# Reading a minibinder interface on ribosomal protein eL18

The starting design is a 73-residue minibinder with three helices, modelled against large ribosomal subunit protein eL18 from a Euryarchaeota archaeon. Every structure here is a model, and each verdict on whether binding rises, falls or holds comes from computation, not measurement.

Target sequence, possibly one domain of the protein: MPIPLKTNPELDRTVRELKALSREHGAPIWRAVAERLAGPRRNWPEVNLSRVARHAPKGSTVVVPGVLLSSGTLSVPITVGAFRASGAARRKVEAAGGHALSLLDFARQHPKGAGVRILG

Starting design: MSEETKKEIEELLDEALDLMVKIIEKIAKEETGGDEEALIPYFNPDGNTKSKVAQIFSELAKINYKIEKLINQ

Predicted starting complex, target first:
């Protein structure tokens, strides 16, 4: 079997579904997130919880078009969506009373993208 | 309508939205100097967005969505 040009079918599906969601709800944020994921992986943001804590007030919603990492402390409830998140990052977000969601689940819960902060 | 024609139309609709996102990003970067927090209102099509371009995106996306539904009936 030849080595496929794509190495992550989940990524391809996520990009397609975010673009579909953006089209359906008129929300450019999901197409912007999809385009960042479709671009070179070296350009994907890698966002530690310390950065989330600095930029996201209590109760806010944050999307990372890349990877959520666990370095730092999060002490307030934040809803965070990311394409990838380390297990430790997920646990810290939930321990603070927040929610760590897959990117598609996050986007479907916020289809118009109102108030969503992009980190990265 | 042929399946080839439907696919071509869907690709053109996607290209239009891709161009609009690029326009939003260019305007946001020029107006904010690339400040990550200042970009947020340019992508939100709510009634309080600072950028009319996000509202134009929303209107174009609504038109595209209607076209997509019609060609796939």
């Amino acid at each position: 079997m030849p080595i496929p040009l794509k190495t992550n079918p989940e990524l391809d599906r996520t990009v397609r579904e975010l673009k579909a969601l953006s089209r359906e709800h008129g929300a450019p944020i999901w197409r912007a997130v999809a385009e960042r994921l479709a671009g070179p992986r070296r350009n994907w943001p890698e966002v530690n919880l310390s950065r989330v804590a600095r930029h996201a007030p209590k109760g806010s919603t944050v999307v990372v078009p890349g990877v959520l990492l666990s370095s730092g402390t999060l002490s307030v409830p934040i809803t965070v969506g990311a394409f990838r998140a380390s297990g430790a990052a997920r646990r810290k977000v939930e321990a603070a009373g927040g929610h760590a969601l897959s990117l598609l689940d996050f986007a479907r819960q916020h289809p118009k993208g109102a108030g969503v902060r992009i980190l990265g | 309508m042929s399946e080839e024609t439907k696919k071509e139309i869907e690709e053109l609709l996607d290209e239009a939205l891709d161009l609009m996102v690029k326009i939003i990003e260019k305007i946001a970067k020029e107006e904010t100097g690339g400040d990550e927090e200042a970009l947020i209102p340019y992508f939100n099509p709510d009634g309080n967005t600072k950028s009319k371009v996000a509202q134009i995106f929303s209107e174009l996306a609504k038109i595209n969505y209607k076209i997509e539904k019609l060609i796939n009936q």

Binder helices 1 and 3 lie against a largely helical stretch of the target, from R23 to E35, which includes a turn around G26, A27 and P28. Binder helix 2 and its flanking loops touch that stretch too, and also reach target R51, H55 and the C-terminal segment around R117. Each mutant is made from the best design so far and compared with it.

## Helices 1 and 3 along the target's R23–A32 stretch

The first mutant carries E68R, in helix 3, where the glutamate forms a salt bridge with target R23. It is predicted to bind worse. The model cannot place it reliably on the target, so its contacts are unknown. A plausible reason is that the mutation puts a positive charge beside another, turning attraction into repulsion.

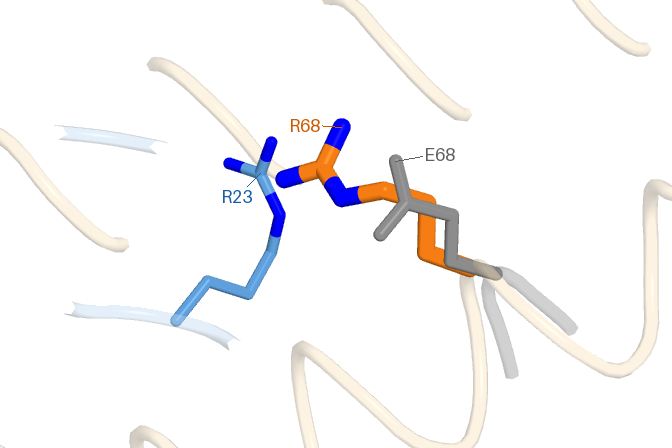
E68R beside target R23, overlaid on the earlier pose, with the old side chain gray, the new one orange and target residues blue. The close-ups each come from a single predicted structure, whose polar contacts are dashed; some don't hold up in repeat predictions, and the text doesn't count them.

The next mutant combines L17Q and F57I. Binder L17, in helix 1, rests against target R23 and R31, while F57, in helix 3, covers G26, A27, P28 and R31. The pair is computed to be unfavorable, again without a trustworthy pose. Both mutations reduce nonpolar surface near R31, which may explain the loss, but this mutant cannot separate their effects.

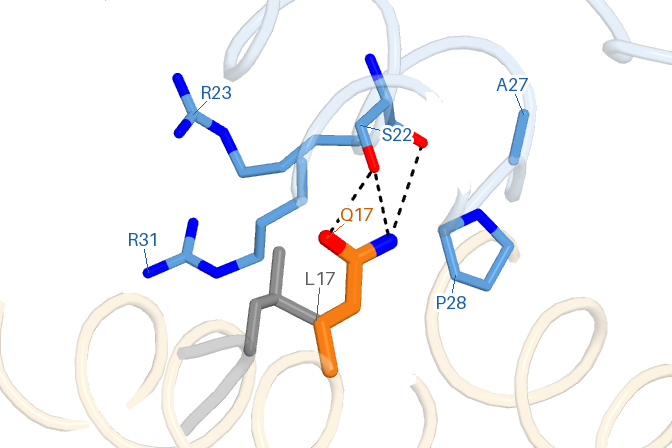
L17Q with target S22, R23, A27, P28 and R31.

V21A shortens a helix 1 residue that touches target R31 and A32, and N64K changes a helix 3 residue with no regular target contact. The result is a poorer predicted binder whose placement is uncertain. Alanine may leave a gap, or lysine may be unwelcome near an arginine-rich surface.

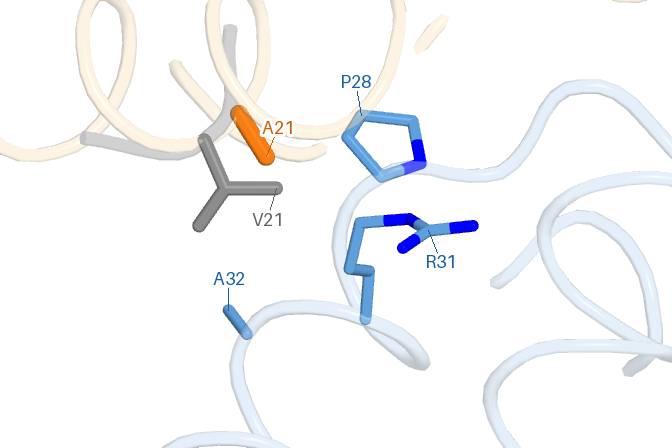
V21A with target P28, R31 and A32.

F57Y adds a hydroxyl to the binder ring that lies over target G26, A27, P28 and R31. This mutant is predicted to bind far better. Tyrosine keeps those contacts and forms hydrogen bonds to target S22 and R31, although binder E37 loses its hydrogen bond to target H55. The likely lesson is that a well-seated ring can gain polar partners at its tip without giving up its packing. F57Y is carried forward.

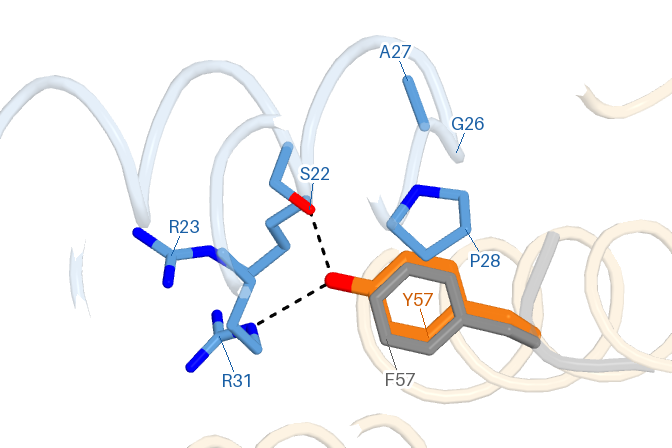
F57Y with target S22, R23, G26, A27, P28 and R31.

## The R23 and R117 sides of the site

L17F enlarges the binder residue lying against target R23 and R31, and I40L reshapes a helix 2 residue that touches target R117. Together they are predicted to be severely damaging. F17 still meets both arginines, and L40 touches target G115, V116 and R117, so the contacts do not explain the loss. One of the new shapes may fit poorly, but neither is tested alone.

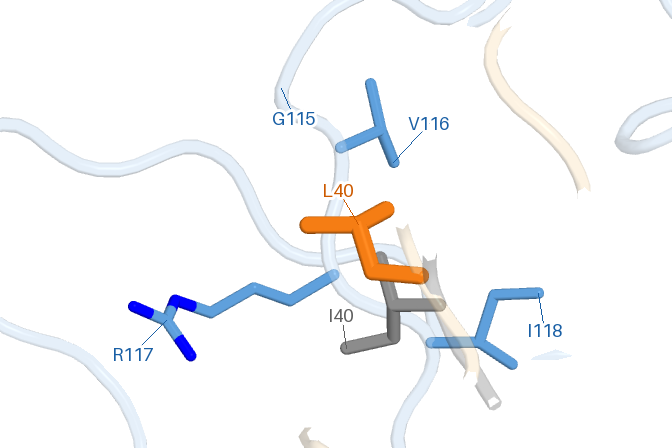
I40L with target G115, V116, R117 and I118.

Y65N and E68L both fall in helix 3. Binder Y65 has no consistent partner on the target, while E68 holds the salt bridge to target R23. The combination is computed to be highly favorable. N65 forms a hydrogen bond to the backbone of R23, and both N65 and L68 nestle against that residue. Elsewhere, binder E36 gains a hydrogen bond to target H55.

An arginine offers a backbone and a hydrocarbon stem as well as a charge, and engaging these may more than repay the lost salt bridge. The credit belongs to the pair, and both mutations join F57Y in the best design so far.

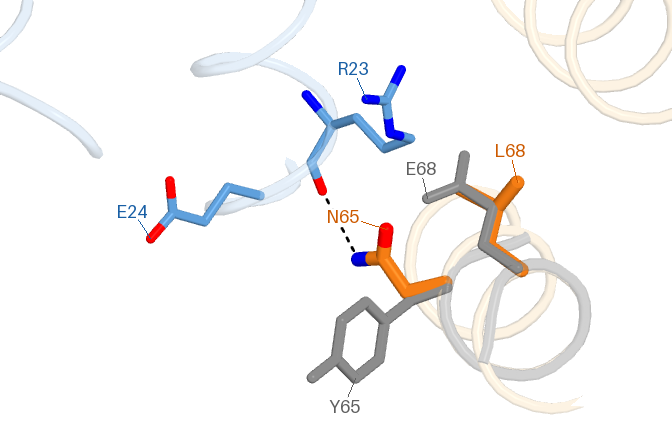
Y65N and E68L with target R23 and E24.

## Helix 2, its neighboring loop and the end of helix 3

In this design, binder I40 lies against target G115 and R117. I40S, which makes it small and polar, is predicted to be tolerated, with about the same binding. Serine forms a hydrogen bond to the backbone of target I118. Nearby, binder E37 trades its salt bridge with R117 for contact with H55, and E36 lets go of H55. The new polar contacts may offset the lost packing. With no clear gain, I40 stays.

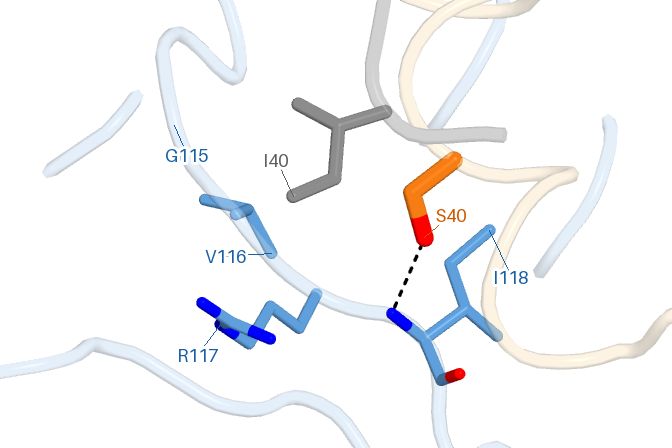
I40S with target G115, V116, R117 and I118.

The next mutant pairs M20A with F43Y. Binder M20, in helix 1, makes no lasting target contact. F43, in helix 2, sits against target I29 and A32 and shares a backbone hydrogen bond with I29. The pair is computed to be neutral and is not kept. A20 remains out of contact, while Y43 touches target P28, I29, A32 and I118, without the backbone bond. There seems to be room for a hydroxyl here, but no hydrogen bond to reward it.

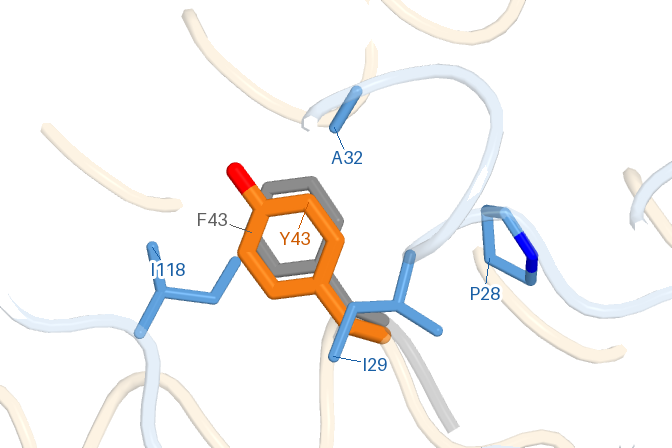
F43Y with target P28, I29, A32 and I118.

L68P replaces the binder leucine that leans on target R23. This mutant is a much poorer predicted binder. Proline makes no sustained contact with the target, and binder E36 loses its bond to H55. Besides removing the packing, proline lacks the backbone NH that a helix needs, so it may also distort the end of helix 3.

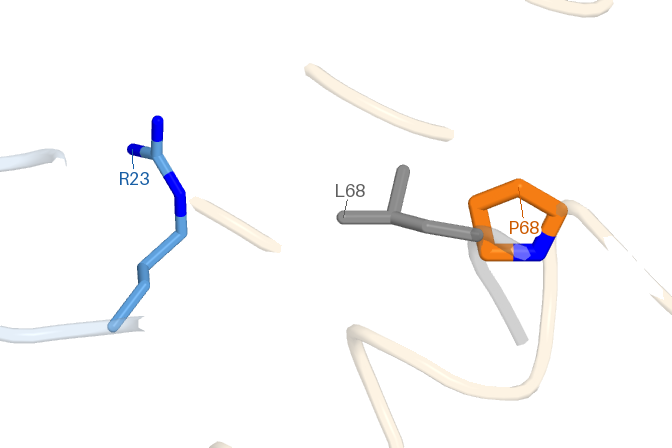
L68P with target R23.

I40A trims the binder side chain that meets target G115 and R117, and P41F changes its neighbor, which has no regular target contact. The mutant is predicted to bind worse. A40 only grazes target I118, and F41 finds no partner. Alanine offers neither isoleucine's packing nor serine's hydrogen bond, which could account for the loss. Replacing the proline could equally alter the shape of helix 2.

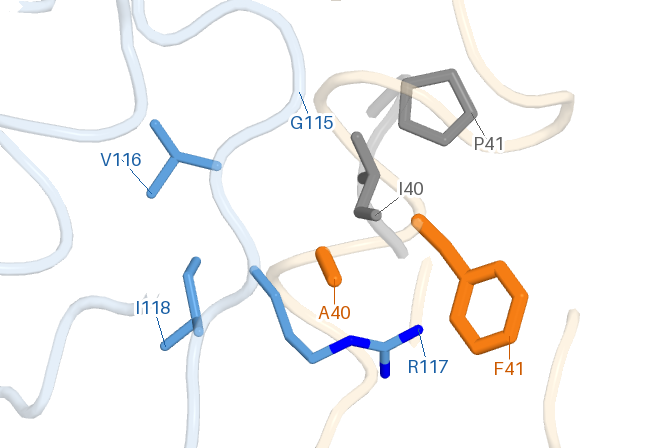
I40A and P41F with target G115, V116, R117 and I118.

D46E and N48E change binder residues in the loop after helix 2, neither of which normally touches the target. Predicted binding is essentially unchanged. E46 reaches target K112 and forms a salt bridge, while E48 stays free and binder A54 loses contact with target P28. A bridge between flexible loop side chains probably adds little, since water competes for both charges. The mutations are not retained.

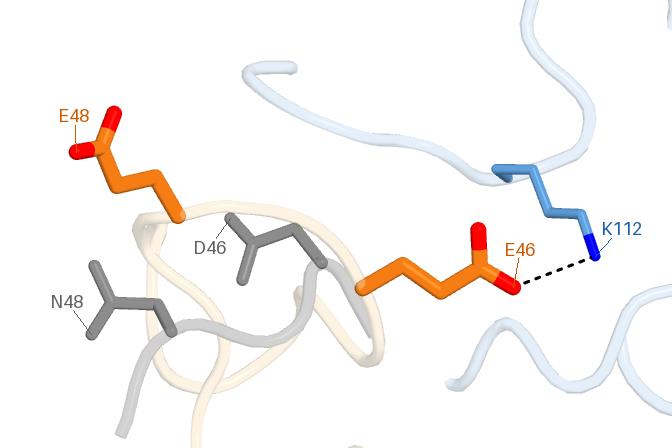
D46E and N48E with target K112.

## The residues around target R31

L17Q now appears alone, replacing the binder leucine that spans target R23 and R31. It is predicted to be strongly damaging. Glutamine still touches R31 but no longer R23. Leucine probably covers the hydrocarbon stems of both arginines in a way that a polar amide cannot. This mutation may therefore have contributed to the earlier loss with L17Q and F57I, although that was in a different background.

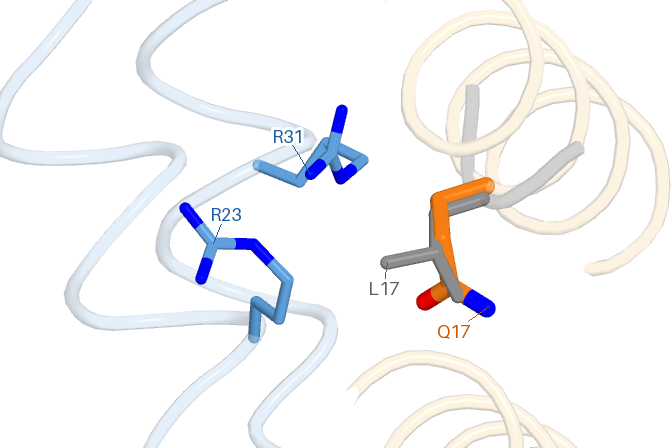
L17Q with target R23 and R31.

Y57I replaces the binder tyrosine that covers target G26, A27, P28 and R31 and forms hydrogen bonds to S22 and R31. The mutant is predicted to bind far worse. I57 has no stable contact with the target, and the binder shifts its pose. Binder L17 leaves R31, and D18 loses its salt bridge to target K19. A short, branched side chain apparently cannot stand in for the flat ring, which seems to hold the surrounding interface in register.

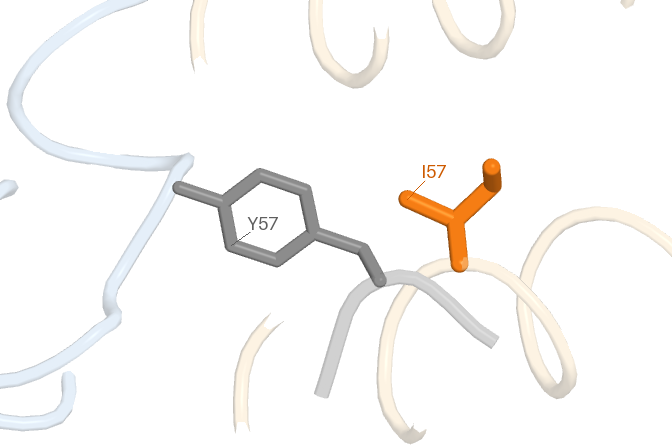
Y57I, with the earlier binder overlaid on the mutant's pose and no target residue drawn.

D18S removes a charge from helix 1, where the aspartate forms salt bridges with target K19 and R31 but also sits near the negative E35. The mutation is predicted to be tolerated, without a clear gain. Serine forms hydrogen bonds to R31 and E35, and binder D14 takes up a salt bridge with K19. Lost attraction and relieved repulsion may roughly cancel. D18 stays.

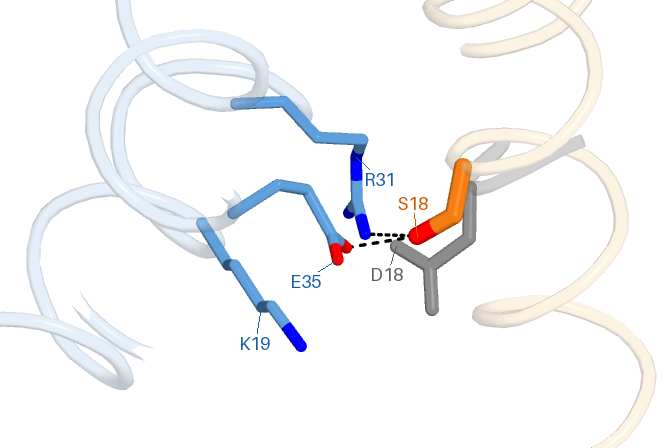
D18S with target K19, R31 and E35.

## Helix 2 against the target's C-terminal segment

I40V takes one carbon from the binder residue touching target G115 and R117. It is computed to make little difference and is not adopted. Valine keeps both contacts, suggesting that the extra carbon contributes little. Binder E36 exchanges its bond to H55 for one to the backbone of target G120. Because the H55 bond disappears in neutral and unfavorable mutants alike, it is a poor guide to the outcome.

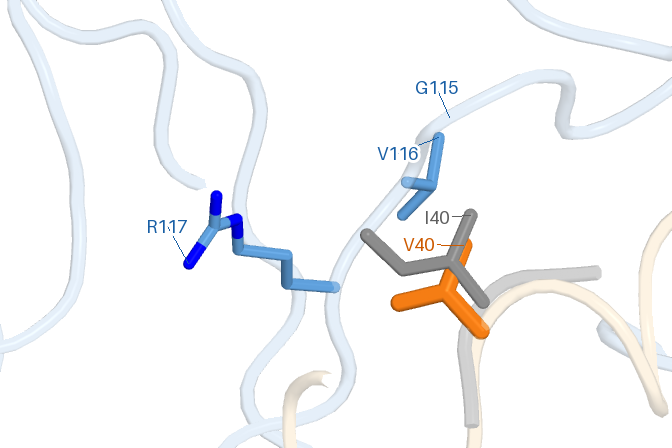
I40V with target G115, V116 and R117.

F43L and N44D alter adjacent binder residues. F43 lies against target I29 and A32, with a backbone bond to I29. N44 touches G113 and A114 and forms a hydrogen bond to the G113 backbone. The pair is computed to be unfavorable.

L43 contacts target P28, I29 and A32 without the backbone bond, and D44 merely brushes A114 and G115. Binder E36 also leaves R51, H55 and L119 for target R36. Aspartate lacks asparagine's side-chain hydrogen bond donor, which may loosen the loop, but the loss of the aromatic ring could matter as well.

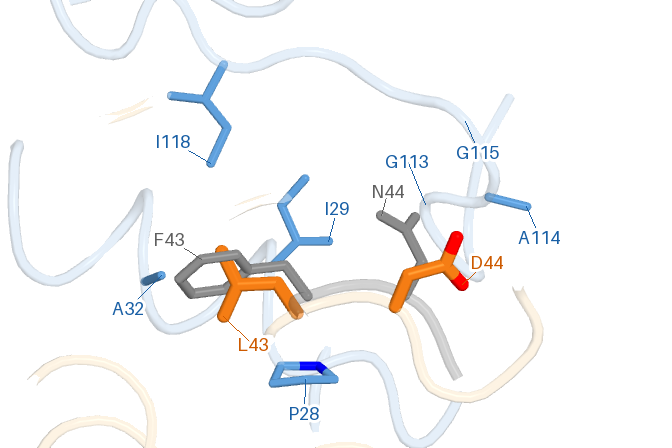
F43L and N44D with target P28, I29, A32, G113, A114, G115 and I118.

## Helices 1 and 3 at the G26–P28 turn and its flanking arginines

L17D puts a charge where the binder leucine touches target R23 and R31, and S58P changes a helix 3 residue resting on target G26. This is a far poorer predicted binder. Yet D17 forms salt bridges with both arginines, and P58 still touches G26. As with glutamine, the lost nonpolar cover at position 17 may outweigh any polar gain. Proline may also disrupt helix 3, so the blame cannot be assigned.

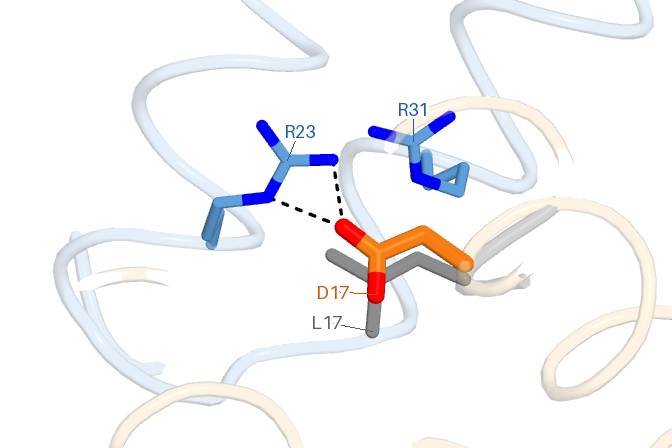
L17D with target R23 and R31.

Y57F removes the hydroxyl through which the binder ring, lying over the target's turn, bonds to S22 and R31. The mutant is predicted to bind worse. Phenylalanine retains the contacts with G26, A27, P28 and R31 but loses those hydrogen bonds. The penalty is smaller than for isoleucine, suggesting that the ring seats the binder and the hydroxyl adds to the predicted affinity. Y57 stays.

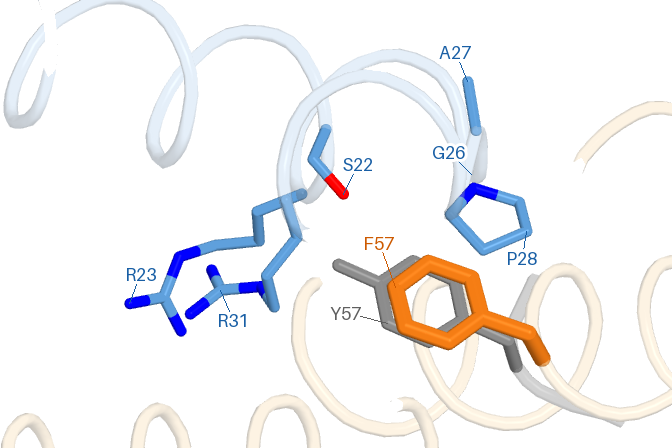
Y57F with target S22, R23, G26, A27, P28 and R31.

## The whole interface

The best design overall carries F57Y, Y65N and E68L. It is predicted to bind far better than the starting design, and its interface is modelled with confidence.

Final design: MSEETKKEIEELLDEALDLMVKIIEKIAKEETGGDEEALIPYFNPDGNTKSKVAQIYSELAKINNKILKLINQ

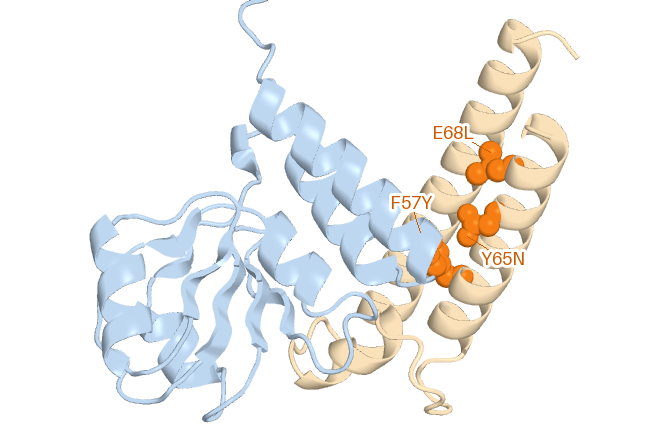
The final complex, with the target pale blue, the binder pale orange and side chains that differ from the start shown as orange spheres.

The predictions favor a binder built around the target's G26–P28 turn and the flanking R23 and R31. Binder position 57 does best with tyrosine, whose ring covers the turn while its hydroxyl reaches S22 and R31. Position 17 favors leucine across the two arginines. N65 and L68 are favored as a pair, with a small polar side chain bonding to the R23 backbone and a nonpolar one lying against that residue.

Other positions allow more freedom in the models. Position 18 accepts aspartate or serine, and position 40 accepts isoleucine, valine or serine. The evidence for keeping V21, an aromatic ring at 43 and N44 is weaker, because it comes from paired mutations.

The predictions argue against a polar residue at 17, losing the ring or hydroxyl at 57, and arginine or proline at 68. Extra salt bridges bring no predicted gain in the mutants that make them, so on this positively charged surface the models favor close packing and well-placed hydrogen bonds over simply adding negative charge.